# Nanobody variants against a DEAD/DEAH box helicase family protein

The target is a DEAD/DEAH box helicase family protein from Gammaproteobacteria.

Target sequence: DEVGLGKTIEAGLVIHRQLLSGRANRVLILVPENLQHQWLVEMRRRFNLHVALFDAERFIESDASNPFEDTQLALVSLEWLGEDEKAQDALFAAGWDLLVVDEAHHL

Starting nanobody, numbered sequentially rather than by an antibody scheme: QVQLQESGGGLVQPGGSLRLSCAASGSIFIIILMGWYRQTPGNQRELVATIIIGDITNYADSLKGRFTISRENAENTVYLQMNSLKPEDTAIYYCKYIGARRGIPFRIYWGQGTQVTVSS

Folding the sequences together gives this model.
């Protein structure tokens, strides 16, 4: 179980380093739905990173034309991304300096 | 530059089957999502099926059980198997990829579309 947390911690170190160095300003985190809470907690607890969790309700309730453009650190479930074309278009139109994907890619 | 090439559309009788394919050309890249969408004249484009990284699939509720999305990693190819076709499935079908190359921001790529016509 600590091994799974280690990968999240390793990703958090990379995110934190890139933000501090100025190499990345806007970070998108894509994870399976069942790992969203773990990522949110670990990013806040270990790195004091305030990650905005996006779901359908938050996306619909936003007054902005592209709610992702107002967010520096976004966390989105892979499942929701696959379901919602408007979210797909808005998410990737917003522009991101660093992408972190749990399942296929860890920095 | 990445280009998407669709194939497999055409005219088919009700109850028939078609298999659409879409291949991406260009440099190897990380693909987050591959999907199929369709549009009839005068209507908004609608999601048919998507397959995302980790082989998570999603389908429009009305098409569940009749359509199957799959992919071929070696050739960056996505397929849509369409069975039990009905006249209301007549539309232009578009493939969509979302992907990136090392060091290049993610982009959305669309194919030019392939016509599927279901009529007796």
């Amino acid at each position: 179980d600590e091994v799974g947390l280690g990968k999240t911690i390793e990703a958090g170190l990379v995110i934190h380093r890139q933000l501090l160095s100025g190499r990345a300003n806007r970070v998108l985190i894509l994870v399976p739905e069942n790992l969203q809470h773990q990522w949110l907690v670990e990013m806040r607890r270990r790195f004091n990173l305030h990650v905005a969790l996006f779901d359908a309700e938050r996306f619909i309730e936003s007054d902005a034309s592209n709610p992702f453009e107002d967010t520096q650190l976004a966390l989105v479930s892979l499942e929701w991304l696959g379901e919602d074309e408007k979210a797909q278009d808005a998410l990737f139109a917003a522009g991101w300096d660093l992408l972190v994907v749990d399942e296929a890619h860890h920095l | 530059q990445v280009q998407l090439q669709e194939s497999g559309g055409g005219l088919v009788q009700p109850g028939g089957s078609l298999r659409l394919s879409c291949a991406a050309s260009g440099s190897i890249f990380i693909i987050i999502l591959m999907g199929w969408y369709r549009q009839t004249p005068g209507n908004q484009r609608e999601l048919v099926a998507t397959i995302i990284i980790g082989d998570i699939t999603n389908y429009a509720d009305s098409l569940k059980g009749r359509f199957t999305i799959s992919r071929e990693n070696a050739e960056n190819t996505v397929y849509l198997q369409m069975n039990s076709l009905k006249p209301e499935d007549t539309a232009i079908y578009y493939c969509k990829y979302i992907g990136a190359r090392r060091g290049i921001p993610f982009r959305i790529y669309w194919g030019q579309g392939t016509q599927v016509t279901v009529s007796s």

Every structure and binding outcome described here is computed, not measured.

(1) The first variant carries I104V in the nanobody's CDR3, where the isoleucine has no stable contact with the target. Predicted affinity is essentially unchanged, and the starting design remains the incumbent. Valine also finds no steady partner, which probably makes the lost methyl group unimportant, although binder I32 now meets target F92.

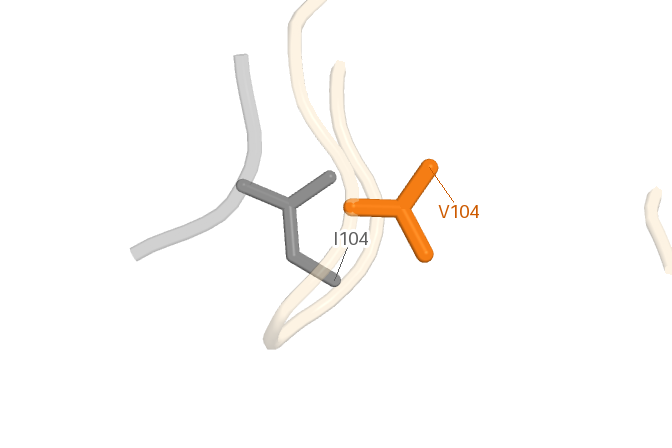
I104V, with no target residue near enough to draw; close-ups show old side chains in gray, new ones in orange and target residues in blue. Here and below, any dashes link polar atoms that lie close in one sampled model; the text follows the consensus of the predictions, so the two can differ.

(2) F106L/I108V shrinks two CDR3 side chains: F106 lies against target F92 and L99, and I108 against target D89 and F92. The variant underperforms in silico. It has no reliable pose, but smaller side chains may cover this largely hydrophobic patch less well.

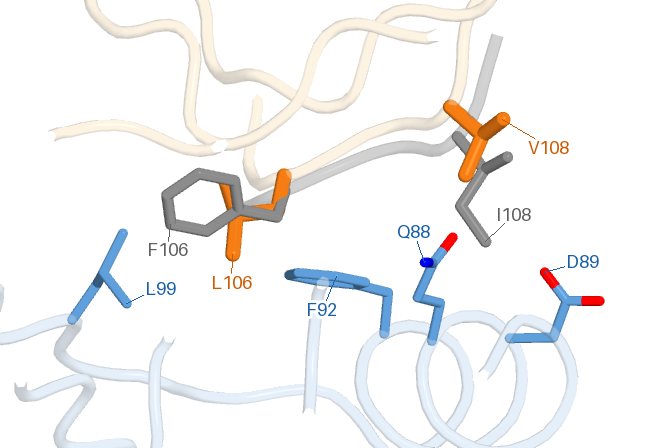
F106L/I108V with target Q88, D89, F92 and L99.

(3) I52V trims a CDR2 residue resting on L78, in a target helix. Predicted affinity increases, and the variant becomes the incumbent. Valine keeps the L78 contact, while binder T50 now packs against target G82. The shorter side chain may let CDR2 settle closer to the helix.

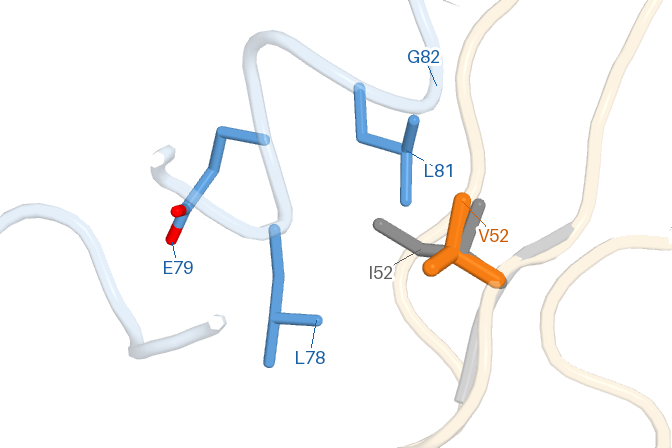
I52V with target L78, E79, L81 and G82.

(4) V52Q/G54S/F106I alters CDR2 and CDR3. V52 touches target L78, the G54 backbone hydrogen-bonds to target H105, and F106 covers target F92 and L99. The modelled interaction gets much weaker. No dependable pose emerges; a polar amide against leucine, reduced backbone freedom and the missing aromatic ring could each contribute.

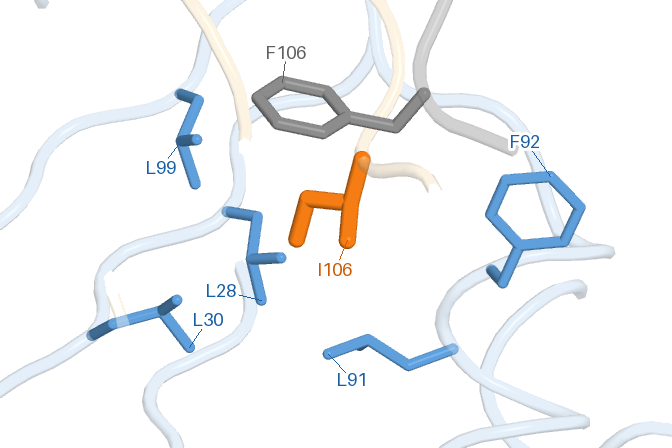
F106I with target L28, L30, L91, F92 and L99.

(5) K96H/I108Y replaces two CDR3 neighbours of target D89. K96 forms a salt bridge with it and a hydrogen bond to target Q88, while I108 rests against it. Predicted affinity decreases sharply, and the binder cannot be placed with confidence. Histidine, shorter and mostly uncharged, is unlikely to preserve the salt bridge, and tyrosine may crowd the helix.

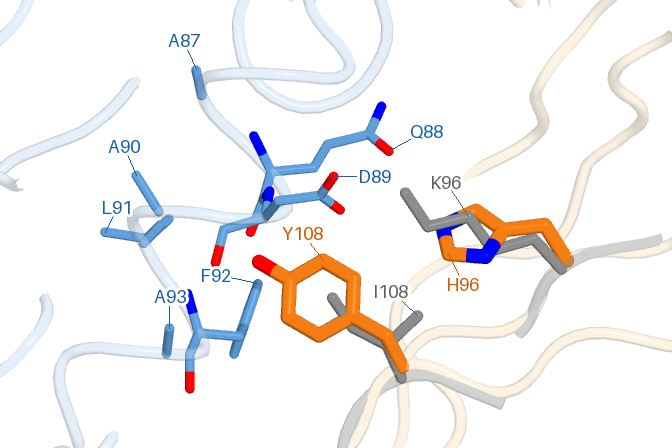
K96H/I108Y laid onto the earlier design's pose, with target residues including Q88, D89 and F92.

(6) I32L/G54N/F106L spans all three CDRs. I32 contacts target L99, the G54 backbone bonds to target H105, and F106 meets target F92 and L99. This combination underperforms the incumbent in silico. L32 shifts to target L30 and V101, N54 keeps the backbone bond and adds target L78, and L106 retains only F92. Binder I108 gains a contact, but L33, I56 and N58 lose some, suggesting a poorer overall fit.

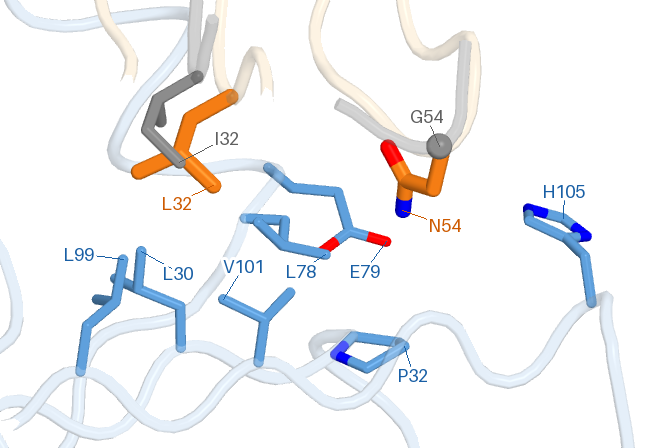
I32L/G54N with target residues including L30, L78, L99, V101 and H105.

(7) I31T/G99P/R102Y changes one CDR1 and two CDR3 residues, none in steady contact with the target. The modelled interaction is about as strong as before, so the incumbent stays. The new residues are equally unengaged, which may explain the tolerance. Elsewhere, binder F106 gains target W96 and binder I98 loses target Q88.

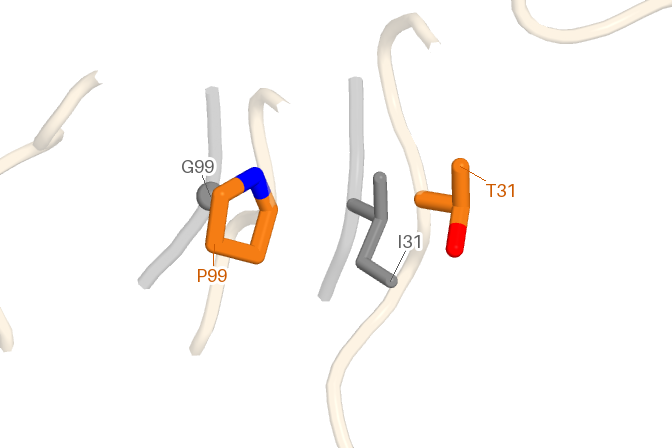
I31T/G99P, with no target residue close enough to show.

(8) T50I/I53G/I98E affects three interface residues. In CDR2, T50 hydrogen-bonds to the backbone of target G82, and I53 touches target V101 and E103; in CDR3, I98 lies on target Q88 and F92. The variant underperforms by a wide margin in silico. Its pose is uncertain, but the swaps remove a bonding hydroxyl, delete a packing side chain and put a charge beside an aromatic ring, all plausible costs.

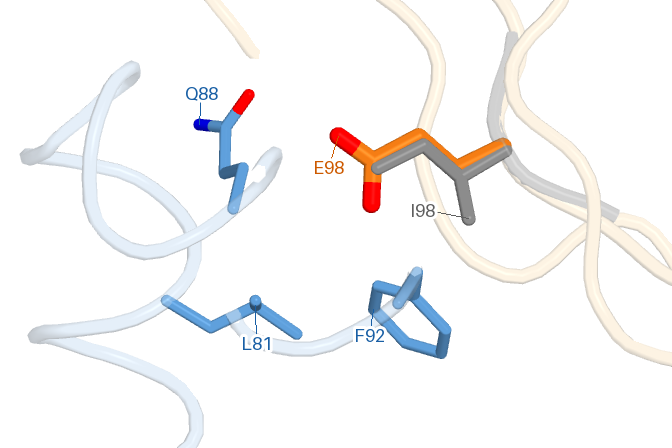
I98E laid onto the earlier design's pose, with target L81, Q88 and F92.

(9) I56T/K96E swaps a CDR2 isoleucine lying on target L78 and E79, and the lysine paired with target Q88 and D89. There is a large decrease in predicted affinity, with no trustworthy pose. Glutamate would probably be repelled by target E85 and D89, although the more polar threonine may also matter.

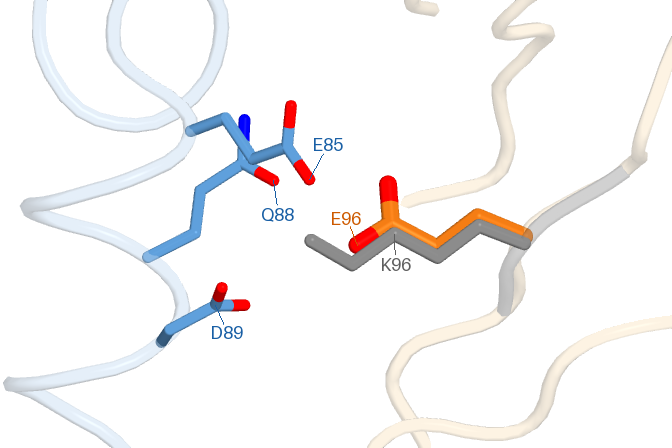
K96E laid onto the earlier design's pose, with target E85, Q88 and D89.

(10) I108V alone shortens the CDR3 residue that touches target D89. Predicted affinity holds level, and the swap is not kept. Valine only grazes D89, so this contact appears dispensable. That points to F106L as the likelier liability in variant 2, though the backgrounds differ.

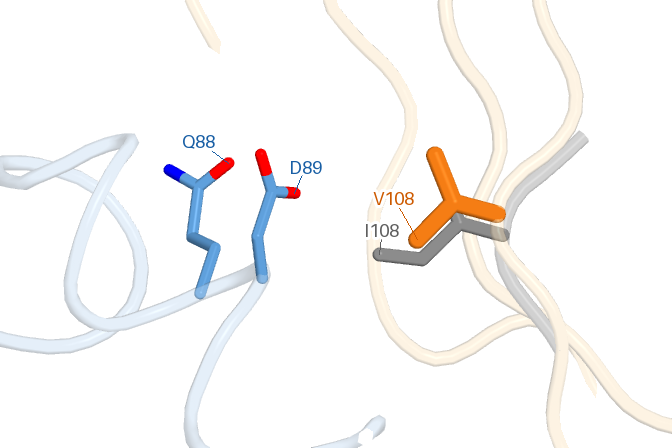
I108V with target Q88 and D89.

(11) I30L/I32D/I56L replaces three isoleucines. In CDR1, I30 has no stable partner and I32 touches target L99; in CDR2, I56 meets target L78 and E79. The modelled interaction becomes far weaker. The new contacts cannot be assigned, but burying aspartate against leucine is a likely penalty.

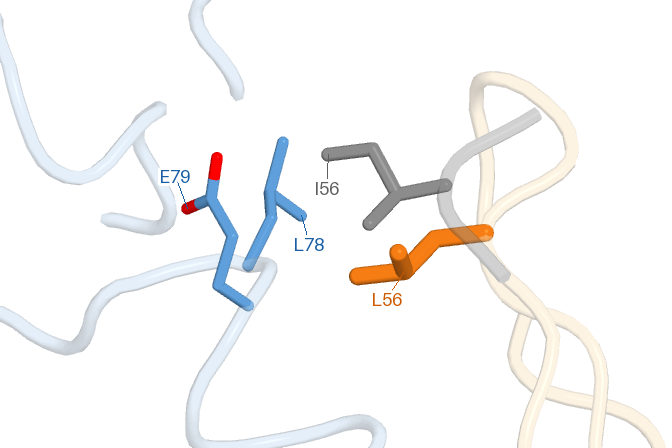
I56L with target L78 and E79.

(12) T50Q/N58H enlarges two CDR2 residues. T50 packs against target G82 and bonds to its backbone, while N58 rests on target G82 and E83. Predicted affinity decreases, and the binding geometry is unresolved. Glycine allows a close approach to the helix, which bulkier side chains may obstruct.

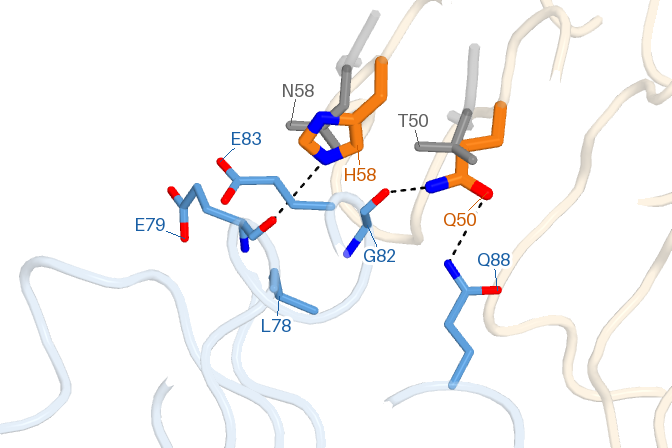
T50Q/N58H with target L78, E79, G82, E83 and Q88.

(13) I56V/N58S/I104V shortens three side chains. I56 contacts target L78 and E79, N58 contacts target G82 and E83, and I104 has no steady partner. The variant outperforms the incumbent in silico and replaces it. V56 keeps both neighbours, S58 keeps E83, and V104 remains free. Since I104V was neutral in variant 1, a more compact CDR2 is the likelier cause, though no added contact explains the gain.

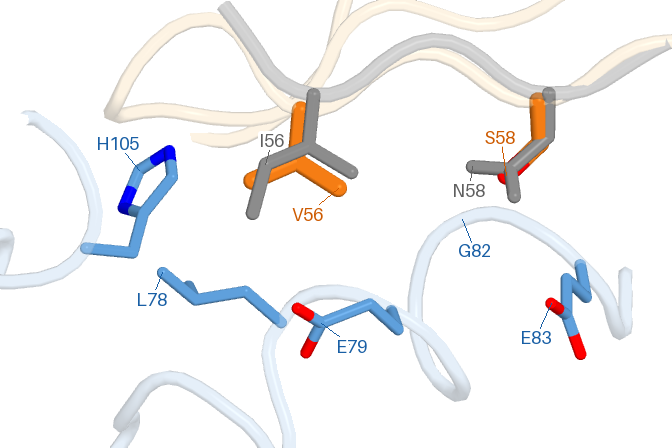
I56V/N58S with target L78, E79, G82, E83 and H105.

(14) I98T/A100V/P105R lies wholly in CDR3. I98 touches target Q88 and F92, whereas A100 and P105 make no lasting contact. The modelled interaction gets stronger, and all three swaps carry forward. T98 keeps F92, V100 reaches target L99, and R105 stays unengaged. Binder V104 now lies against target W96, L98 and L99, while binder I32 leaves target L30 and L99 and framework Y37 loses its bond to target Q88. A larger residue at 100 and the removal of proline may together reseat the loop on the hydrophobic strand.

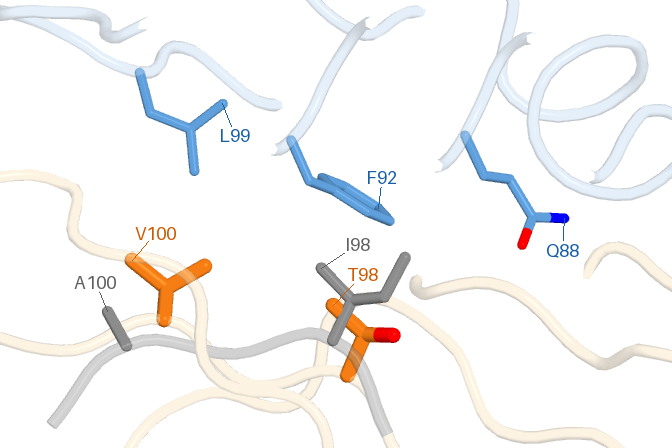
I98T/A100V with target Q88, F92 and L99.

(15) S58D/T98M/F106L changes the CDR2 serine beside target E83 and two CDR3 residues on target F92. Predicted affinity decreases steeply. D58 brings its negative charge close to E83, M98 moves to target L81 and Q88, and L106 merely brushes the hydrophobic patch. Binder V56, V100 and V104 also lose contacts. Repulsion and looser packing probably outweigh the regained hydrogen bonds to target Q88.

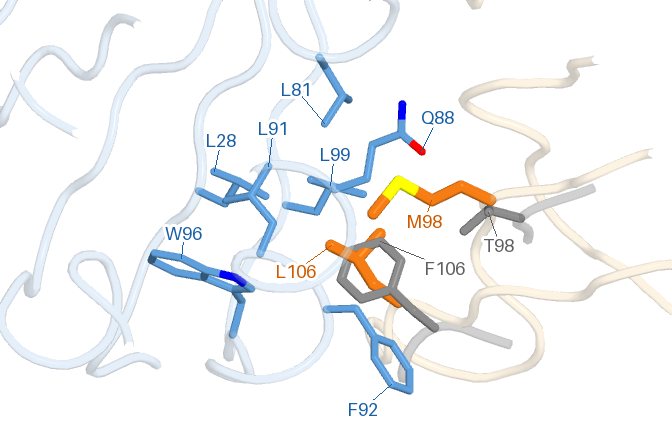
T98M/F106L with target residues including L28, L81, Q88, F92 and L99.

(16) T50R/I53Y/V100N replaces T50, bonded to target G82; I53, resting on target V101 and E103; and V100, touching target L99. In silico, the variant greatly underperforms. Without a credible pose, crowding by two large CDR2 side chains and a polar amide facing leucine remain only possible explanations.

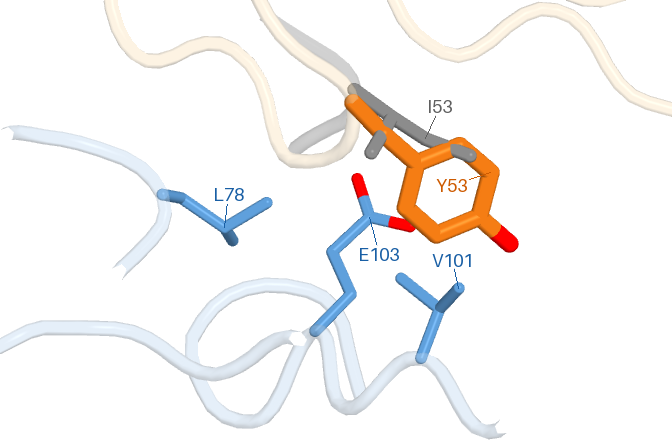
I53Y with target L78, V101 and E103.

(17) I30N/I108T puts polar residues in place of CDR1 and CDR3 isoleucines that have no steady target contact in the incumbent. Predicted affinity increases, making this the new incumbent. N30 stays free and T108 only skims target F92. Elsewhere, binder Y37 and K96 regain hydrogen bonds to target Q88, and binder S58 meets target G82. The benefit therefore seems indirect, and cannot be assigned to either swap.

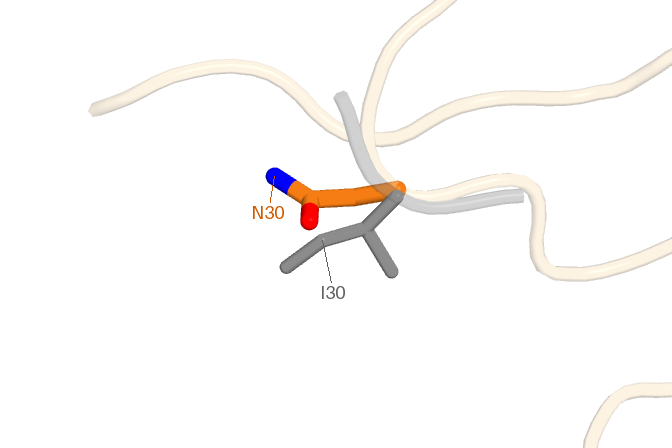
I30N, with no target residue within drawing range.

(18) L33V/K96N/F106L alters CDR1 and CDR3. L33 lies on target Q88 and F92, K96 hydrogen-bonds to target Q88, and F106 contacts target L28 and F92. The modelled interaction weakens greatly, and no pose is well supported. All three replacements are smaller and may fail to reach their partners.

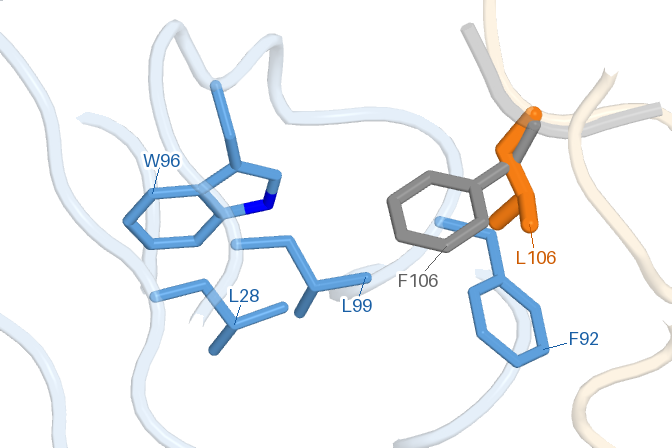
F106L laid onto the earlier design's pose, with target L28, F92, W96 and L99.

(19) G99L/G103L/T108I adds hydrophobic bulk to CDR3. G99 has no stable partner, while G103 and T108 lightly brush target W96 and F92, respectively. Predicted affinity is about the same, and the incumbent is retained. Binder L99 stays unengaged, L103 still only grazes W96, and I108 packs against F92. Binder F106 loses target L28, possibly offsetting that added packing.

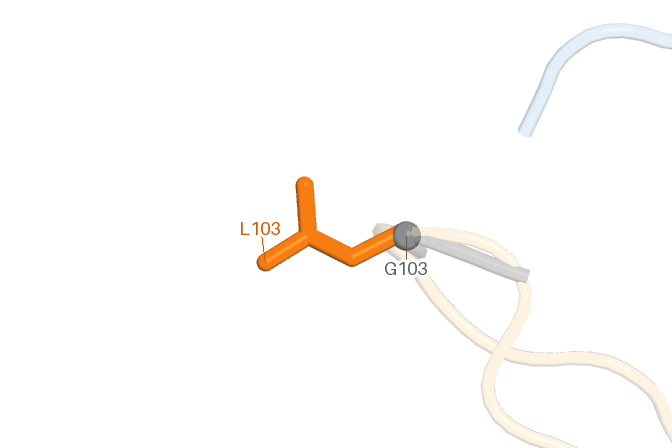
G103L, with no target residue near enough to appear.

The best design overall is variant 17, which carries I30N/I52V/I56V/N58S/I98T/A100V/I104V/P105R/I108T. It far outperforms the starting nanobody in silico, and its interface is predicted with moderate confidence.

Final sequence: QVQLQESGGGLVQPGGSLRLSCAASGSIFNIILMGWYRQTPGNQRELVATIVIGDVTSYADSLKGRFTISRENAENTVYLQMNSLKPEDTAIYYCKYTGVRRGVRFRTYWGQGTQVTVSS

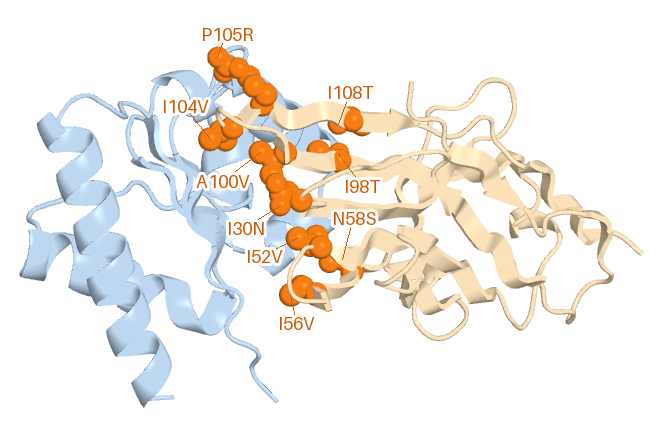
The final complex, with the target in pale blue, the binder in pale orange and side chains that differ from the start as orange spheres.

The predictions favor compact CDR2 side chains against the target helix spanning L78 to E83. Binder V52 and V56 cover target L78, T50 hydrogen-bonds to the backbone of target G82, and S58 sits beside target E83. Nearby, binder I53 packs against target V101 and E103. Of the retained swaps, only I52V shows a predicted benefit in isolation.

Around target F92 and L99, the models favor mostly hydrophobic cover. Binder I32, L33, T98 and an aromatic F106 surround F92, while binder V100 and V104 reach L99. The polar face of the target calls for complementary partners: framework R45 forms a salt bridge with target E85, and binder Y37 and K96 hydrogen-bond to target Q88. Binder positions 31, 99, 102, 103 and 108 appear more permissive.

The predictions disfavor variants that replace binder T50, K96 or F106, add bulk to CDR2, or put acidic residues at binder positions 32, 58, 96 or 98, which face hydrophobic or already acidic surface. Each of these changes comes with other swaps, so the cautions are inferences from combined effects.